# Substitutions in a minibinder against UPF0122 protein BN793_00809

The target is UPF0122 protein BN793_00809, from the Terrabacteria group.

Target sequence: MDKVIYLTNLFDYYGELLTDKQQAYFKYYYFDNLTLSEIAENESVSRNAVHKQIKDAENKLMHYENVLKQYQNSTKIKEIIKDLDPKIKNKIEELL

Starting binder, the first reference: PSLSDFSPEERAEAEEQIFKVLVQLLRKLGIKISSVEELSEKFKALSDDIKESVLANAVKLLKKHEVFEGFTDDDILEAVKEVLGI

The predicted pose of the binder on its target:
Amino acid sequence: MDKVIYLTNLFDYYGELLTDKQQAYFKYYYFDNLTLSEIAENESVSRNAVHKQIKDAENKLMHYENVLKQYQNSTKIKEIIKDLDPKIKNKIEELL
Amino acid sequence: PSLSDFSPEERAEAEEQIFKVLVQLLRKLGIKISSVEELSEKFKALSDDIKESVLANAVKLLKKHEVFEGFTDDDILEAVKEVLGI
């Protein structure tokens, strides 16, 4: 599974559980197309400090998924319901 | 230059940046992606006008990254197309 796709999907489930700084840095890097250097400059910190915050955020997201399994269960449910009546399938997918 | 001209590390970085930009642009269109296969599928389902806009914006966003130093806009466009399978 591609790392970027996986982590951005986990952020949709668990991003609010991260610290404010981790949320901001994750969004800057993954959603706003900022480089580590640009984030560091904007935040007046070292590039290593930014990298560490993003890495810690990634590890937290993966930890939350290991415990809560919301993303993998959603993926499994979508496969189970793929051939159901489209009206029922769509209603279930809205909850995921 | 192309993705094949990169070392394994450079290629991994370039692909990560391409995926980030494509995920960003599709999410702005209200499209969430659960897999690399779905990325390609959802892109191919877009209208031709939207496809052109996504590709043009992807090139614009990617050309600022140092991994693409020395790439022309056309080089970057071809790298994006390779990742999309088009």

All structures and outcomes here come from comparing computed models of the complex, and none is measured.

## The surface around target Tyr29, Asn33 and Asp2

Q: Binder Gln17, in helix 1, only grazes target Tyr29 and Asn33. Is the Q17R mutant better than the reference, worse, or tied?

A: Worse, by prediction. The mutant cannot be placed reliably on the target, so no contacts explain why a longer, positively charged side chain fares poorly here.

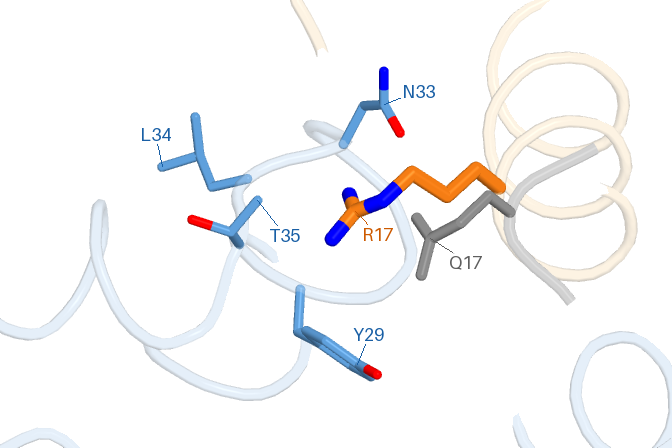
Q17R beside target Tyr29, Asn33, Leu34 and Thr35, with the old side chain gray, the new one orange and target residues blue. Only one of the repeated predictions is pictured each time, with dashes for its possible hydrogen bonds; the text goes by what most predictions agree on, which may be fewer bonds.

Q: Binder Leu61, in helix 3, hydrogen-bonds through its backbone to target Asn33. Does L61P affect binding?

A: It seems to: predicted binding weakens, and the docking becomes uncertain. Proline lacks the amide hydrogen a helix relies on, so it may distort the backbone that meets Asn33.

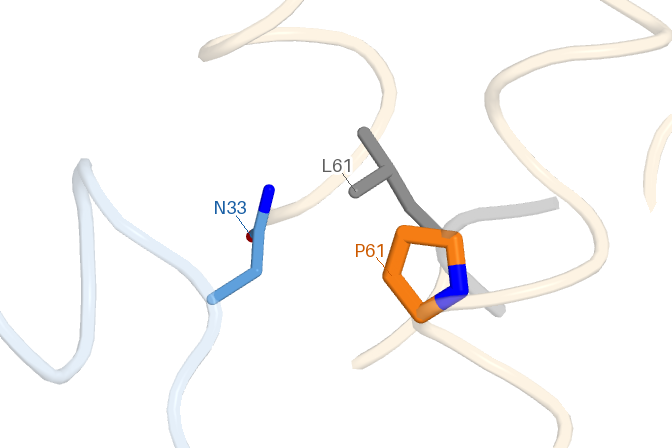
L61P next to target Asn33.

Q: Binder Lys20, in helix 1, lies against target Val4, Tyr29 and Tyr30 and hydrogen-bonds to the Tyr29 backbone. Is binding diminished in the K20S mutant?

A: Yes, predicted binding is diminished, and no dependable arrangement emerges. Serine is probably too short either to cover those side chains or to reach that backbone.

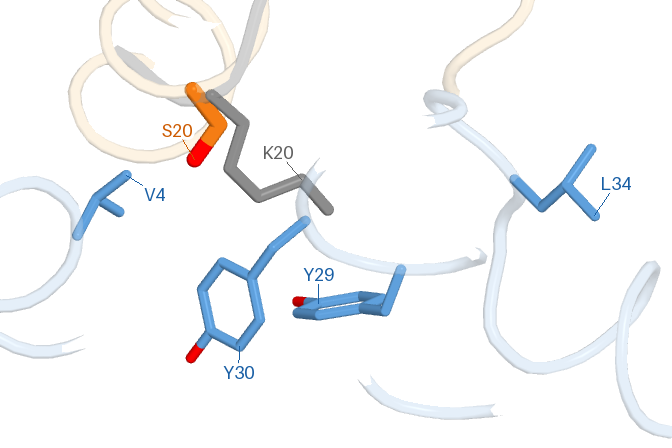
K20S overlaid on the reference pose, with target Val4, Tyr29, Tyr30 and Leu34.

Q: Binder Val36, in helix 2, rests against target Asp2. Does V36Y sacrifice binding strength?

A: Yes, computed strength is sacrificed. The binder's placement is unclear, but tyrosine's large ring may not fit where the compact valine sits.

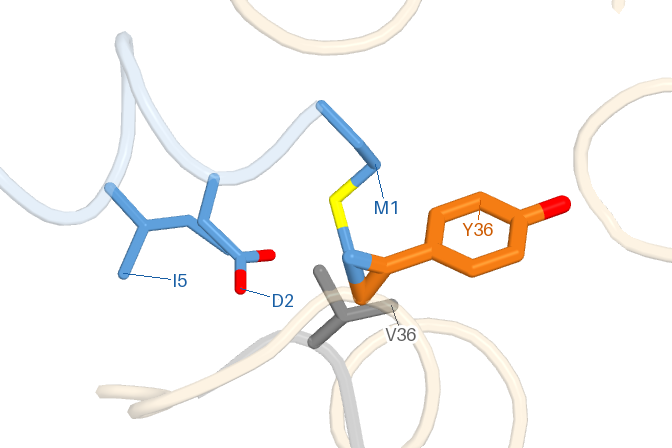
V36Y with target Met1, Asp2 and Ile5.

Q: How would K20E change the interaction, given that binder Lys20 touches target Val4, Tyr29 and Tyr30?

A: It is predicted to weaken it, leaving no trustworthy pose. Glutamate is shorter than lysine and, when charged, cannot donate a hydrogen bond to a backbone carbonyl, so the link to Tyr29 is probably lost.

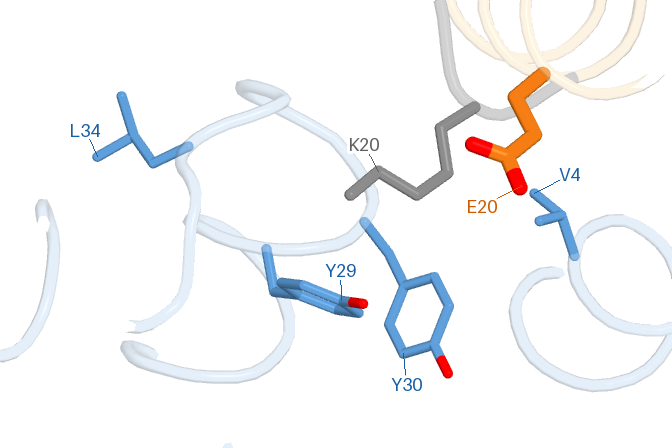
K20E among target Val4, Tyr29, Tyr30 and Leu34.

Q: Binder His65, in a loop, hydrogen-bonds to target Asn33 and leans on target Thr35. Is binding better after H65Q, or not?

A: Not better; predicted binding is about the same. Gln65 only brushes those two residues, which suggests that histidine's contacts add little. The starting binder remains the reference.

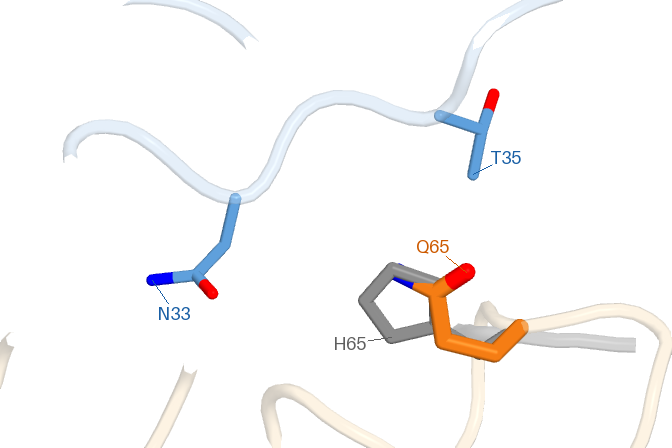
H65Q near target Asn33 and Thr35.

## The target's N-terminal helix and aromatic patch

Q: Binder Phe19, in helix 1, sits against target Asp2 and Val4. Does F19W rank as better, worse or a tie?

A: Better in the prediction, and F19W joins the reference. Trp19 packs against Val4 but no longer Asp2, and binder His65 loses its packing with target Thr35. These contacts do not explain the gain.

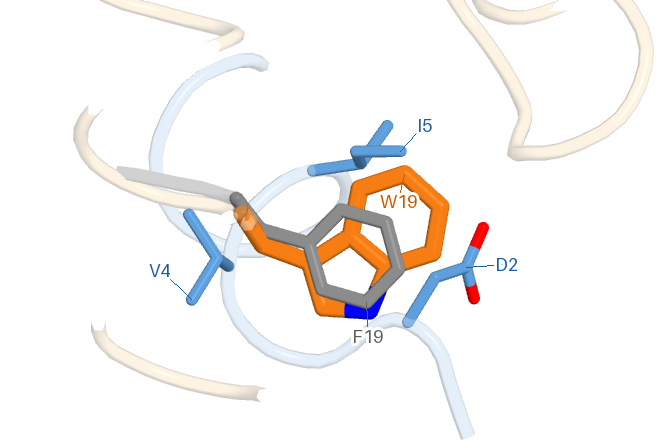
F19W with target Asp2, Val4 and Ile5.

Q: Does V36L, replacing the binder valine that meets target Asp2, affect how the two proteins bind?

A: It seems to: modelled binding weakens sharply, and the complex has no reliable geometry. Leucine is hydrophobic like valine but reaches farther. Since tyrosine also fares worse, this position probably has room only for a compact side chain.

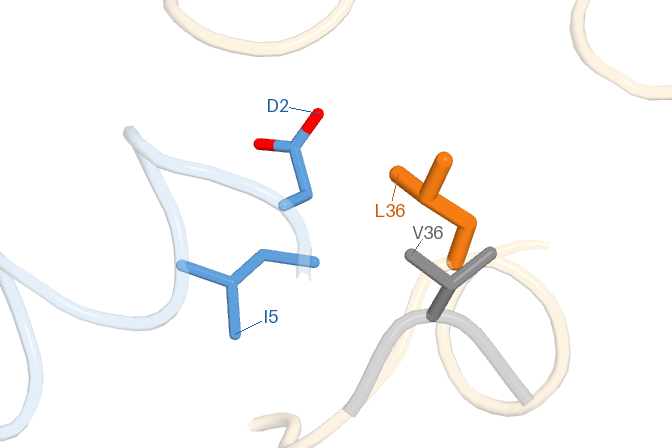
V36L beside target Asp2 and Ile5.

Q: Binder Glu16, in helix 1, now forms a salt bridge with target Lys3 and a hydrogen bond with target Tyr29. Is binding diminished in the E16F mutant?

A: No; predicted binding is greatly enhanced, and the reference becomes E16F/F19W. Phe16 nestles against target Lys3, Val4, Tyr29 and Tyr30. Elsewhere, binder Val23 gains contact with Val4, binder Lys20 stops packing against Tyr29, and binder Ser34 loses its backbone bond to target Tyr71. A valine and two tyrosine rings make a largely nonpolar patch, and covering it with an aromatic ring is probably worth more than polar bonds that must compete with water.

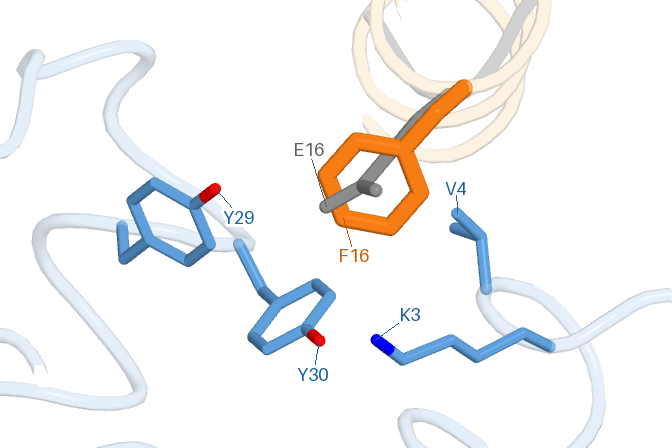
E16F with target Lys3, Val4, Tyr29 and Tyr30.

Q: Binder Gln24, in helix 1, lies against target Phe31 and hydrogen-bonds to the backbone of target Asn33. Does Q24H sacrifice binding strength?

A: Yes, a great deal of predicted strength is lost. His24 still touches Phe31 but bonds to that residue's backbone instead, and binder Leu61 loses its packing against Asn33. New contacts from binder Ser34 to target Tyr71 and binder Val36 to target Ile5 do not compensate. The rigid ring may be less able than flexible glutamine to hold the Asn33 loop.

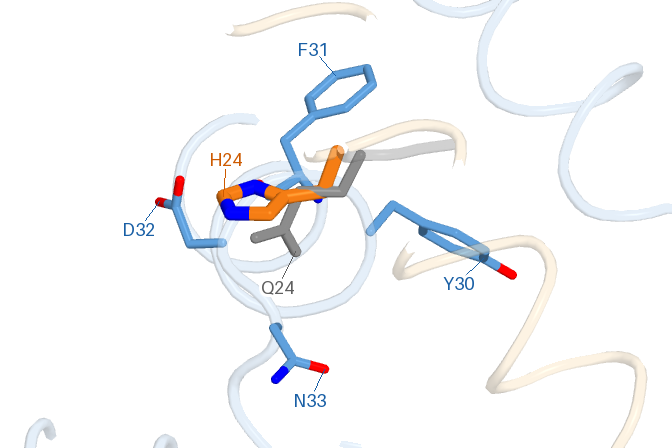
Q24H alongside target Tyr30, Phe31, Asp32 and Asn33.

Q: Binder Lys20 currently contacts target Val4 and Tyr30 and bonds to the target's Tyr29 backbone. How would K20Q change the interaction?

A: It is expected to weaken it severely, with no well-defined docking. Glutamine can donate a hydrogen bond, so that ability alone seems insufficient. Taken with serine and glutamate, the result suggests that the site needs lysine's length, its positive charge, or both.

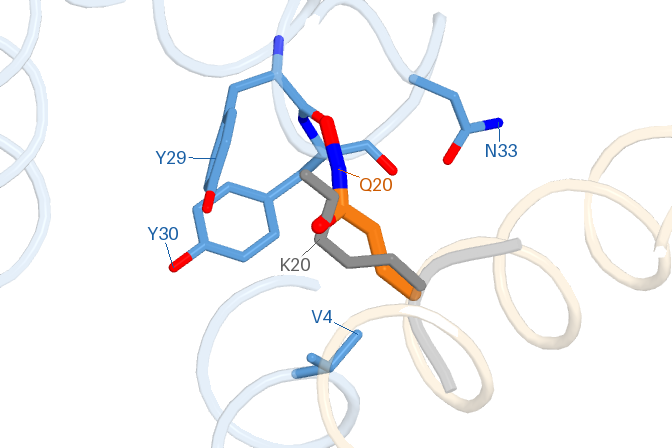
K20Q with target Val4, Tyr29, Tyr30 and Asn33.

## The binder's loop and second helix, opposite target Ile5

Q: Binder Ile33, in the loop after helix 1, packs against target Ile5, while its backbone bonds to target Asn9. Is binding better after I33A, or not?

A: Better, yes, as modelled, and the reference becomes E16F/F19W/I33A. Ala33 gives up Ile5 but keeps the backbone bond. Binder Val36 now meets Ile5 and makes a backbone bond to target Asp2, and binder Arg27 gains a hydrogen bond to Asn9, although binder Trp19 loses its packing with target Val4. A smaller side chain may let neighboring parts of the binder settle closer to the target.

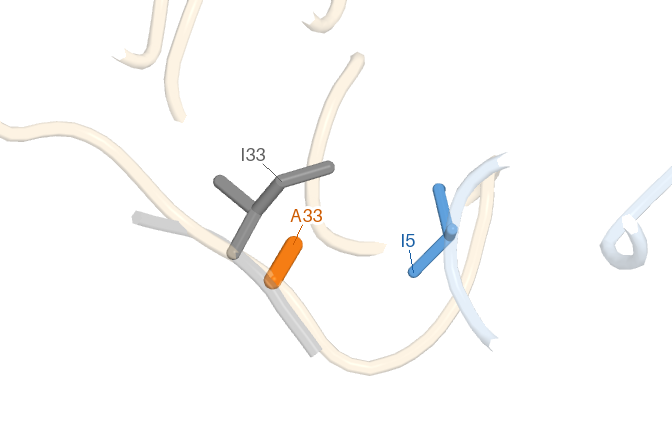
I33A opposite target Ile5.

Q: Binder Ser34, in the same loop, only skims target Ile5, Asn9 and Tyr71. Is S34T better, worse or a tie?

A: A predicted tie, so serine stays. Thr34 skims the same residues plus target Thr75, and its extra methyl group apparently buries too little surface to matter.

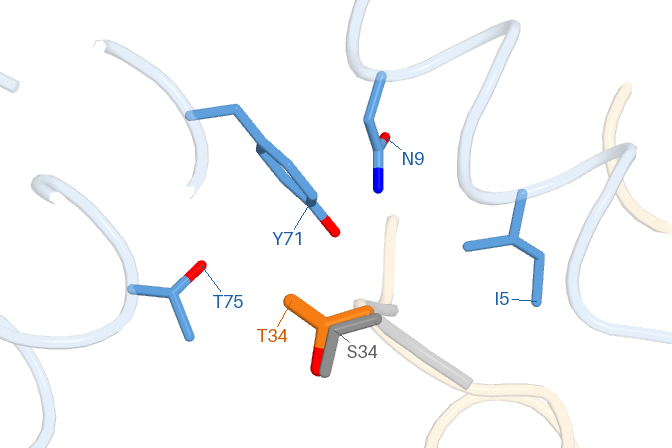
S34T near target Ile5, Asn9, Tyr71 and Thr75.

Q: Binder Ser35, next along the loop, has only glancing contact with target Asp2 and Ile5. Does S35T affect binding?

A: It doesn't appear to in the model, and the reference stands. Thr35 is just as peripheral, which probably explains the tolerance. Binder Ser34 gains a hydrogen bond to target Tyr71 with no evident benefit.

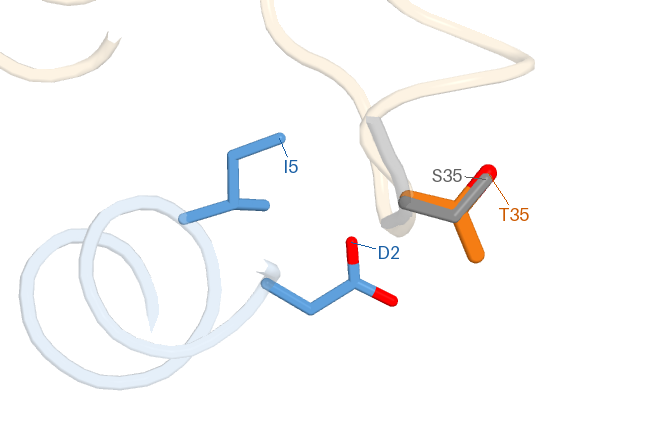
S35T near target Asp2 and Ile5.

Q: Binder Glu37, in helix 2, holds its negative charge close to that of target Asp2. Does E37P sacrifice binding strength?

A: No, predicted strength is preserved, though the substitution is not carried forward. Pro37 makes no consistent contact with the target. Binder Phe16 and Trp19 pick up target Lys3 and Val4, respectively, while binder Val36 loses target Ile5. The repulsion may be minor, or these shifts may cancel. Proline is also generally easier to accommodate near the start of a helix, as here.

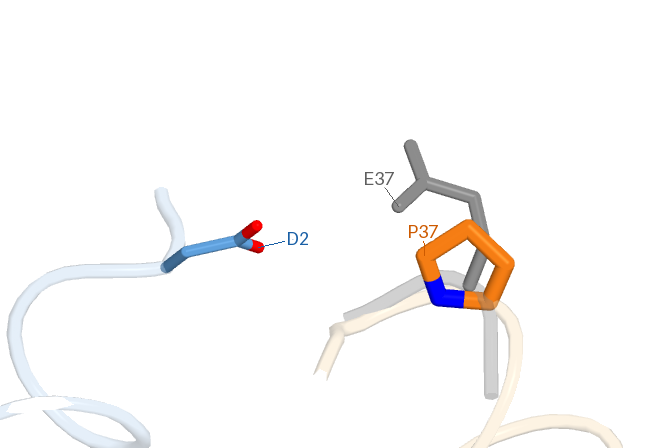
E37P beside target Asp2.

Q: Binder Leu39, also in helix 2, rests on target Ile5. How would L39F change the interaction?

A: By prediction it likely wouldn't, and leucine stays. Phe39 still covers Ile5. Binder Phe16 gains target Lys3 and binder Trp19 gains target Asp2 and Val4, but binder Val36 loses its Ile5 contact and its backbone bond to Asp2. Either hydrophobic side chain seems to serve, with gains and losses roughly balancing.

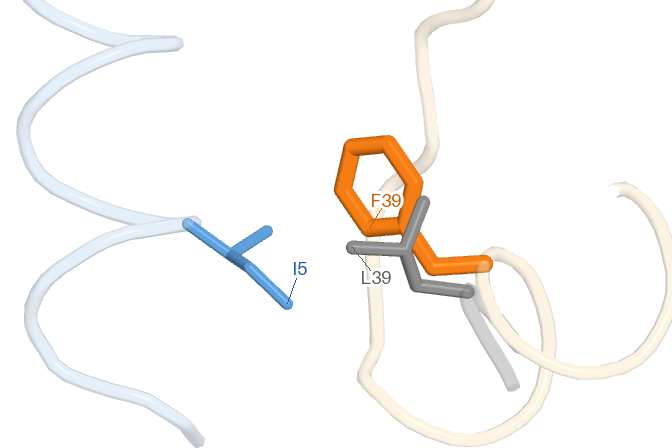
L39F against target Ile5.

## The contacts at target Thr8 and Asn33

Q: Binder Val23, in helix 1, fits against target Val4 and Thr8. Is binding better after V23L, or not?

A: It is not; computed binding is far worse. Leu23 keeps both contacts and adds target Ile5, and binder Ser34 bonds to target Tyr71. However, binder Arg27 loses both its packing against Thr8 and its hydrogen bond to the Thr8 backbone. The longer leucine probably displaces this arginine, one helical turn away, at a cost the added contacts cannot repay.

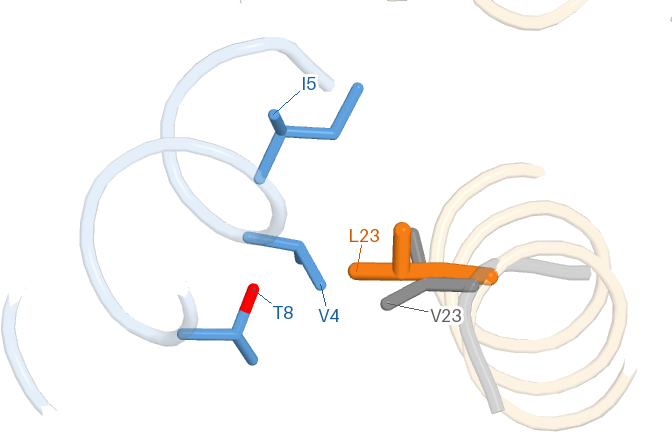
V23L with target Val4, Ile5 and Thr8.

Q: Binder His65 hydrogen-bonds to target Asn33 in the reference. Does H65R come out better, worse or tied?

A: Far worse, by prediction. Arg65 bonds to the Asn33 backbone and lies against target Asn33 and Thr35. Meanwhile, binder Leu61 loses both its bond and its packing with Asn33, and binder Gln24 shifts from the Asn33 backbone to its side chain and the backbone of target Phe31. Since glutamine is tolerated at position 65 in the starting binder, the likely cause is arginine intruding on its neighbors' contacts.

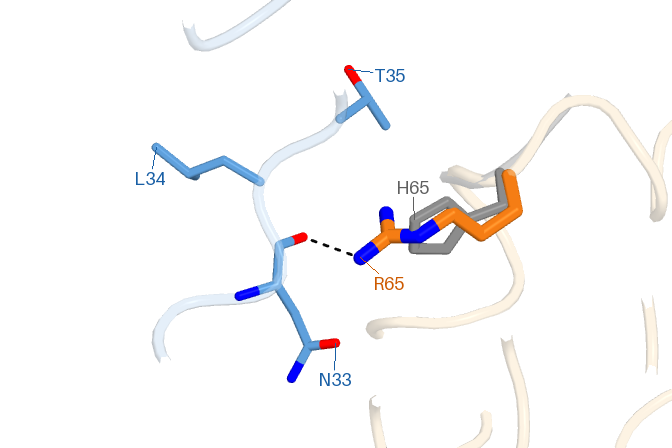
H65R beside target Asn33, Leu34 and Thr35.

## The interface as a whole

The best design in the series is E16F/F19W/I33A, which is predicted to bind far better than the starting binder.

Final sequence: PSLSDFSPEERAEAEFQIWKVLVQLLRKLGIKASSVEELSEKFKALSDDIKESVLANAVKLLKKHEVFEGFTDDDILEAVKEVLGI

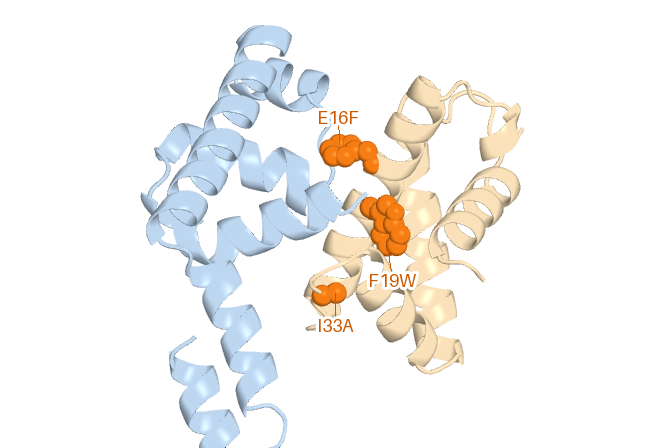
The final complex, with the target pale blue, the binder pale orange and the E16F/F19W/I33A side chains as orange spheres.

The predictions favor a binder whose first helix covers the target's nonpolar patch of Val4, Tyr29 and Tyr30. Phenylalanine at binder position 16 gives the largest gain, and lysine at 20 both lines the patch and bonds to the target backbone. Tryptophan is preferred to phenylalanine at 19, for unclear reasons. Farther along, a compact binder Val23 appears to leave room for Arg27 to engage target Thr8, Asn9, Asp12 and Phe31, and binder Lys32 adds a second salt bridge to Asp12.

The target's Asn33 loop is held by binder Gln24, Leu61 and Lys64, the last also pairing with target Glu38. Near target Asp2 and Ile5, small side chains are favored: alanine at binder position 33 and valine at 36. Binder positions 34, 35, 37 and 39 each tolerate the one substitution tried.

In the binder, the predictions argue against enlarging Val23 or Val36, replacing Lys20 with a shorter neutral or acidic residue, and placing histidine at 24, proline at 61, or arginine at 17 or 65.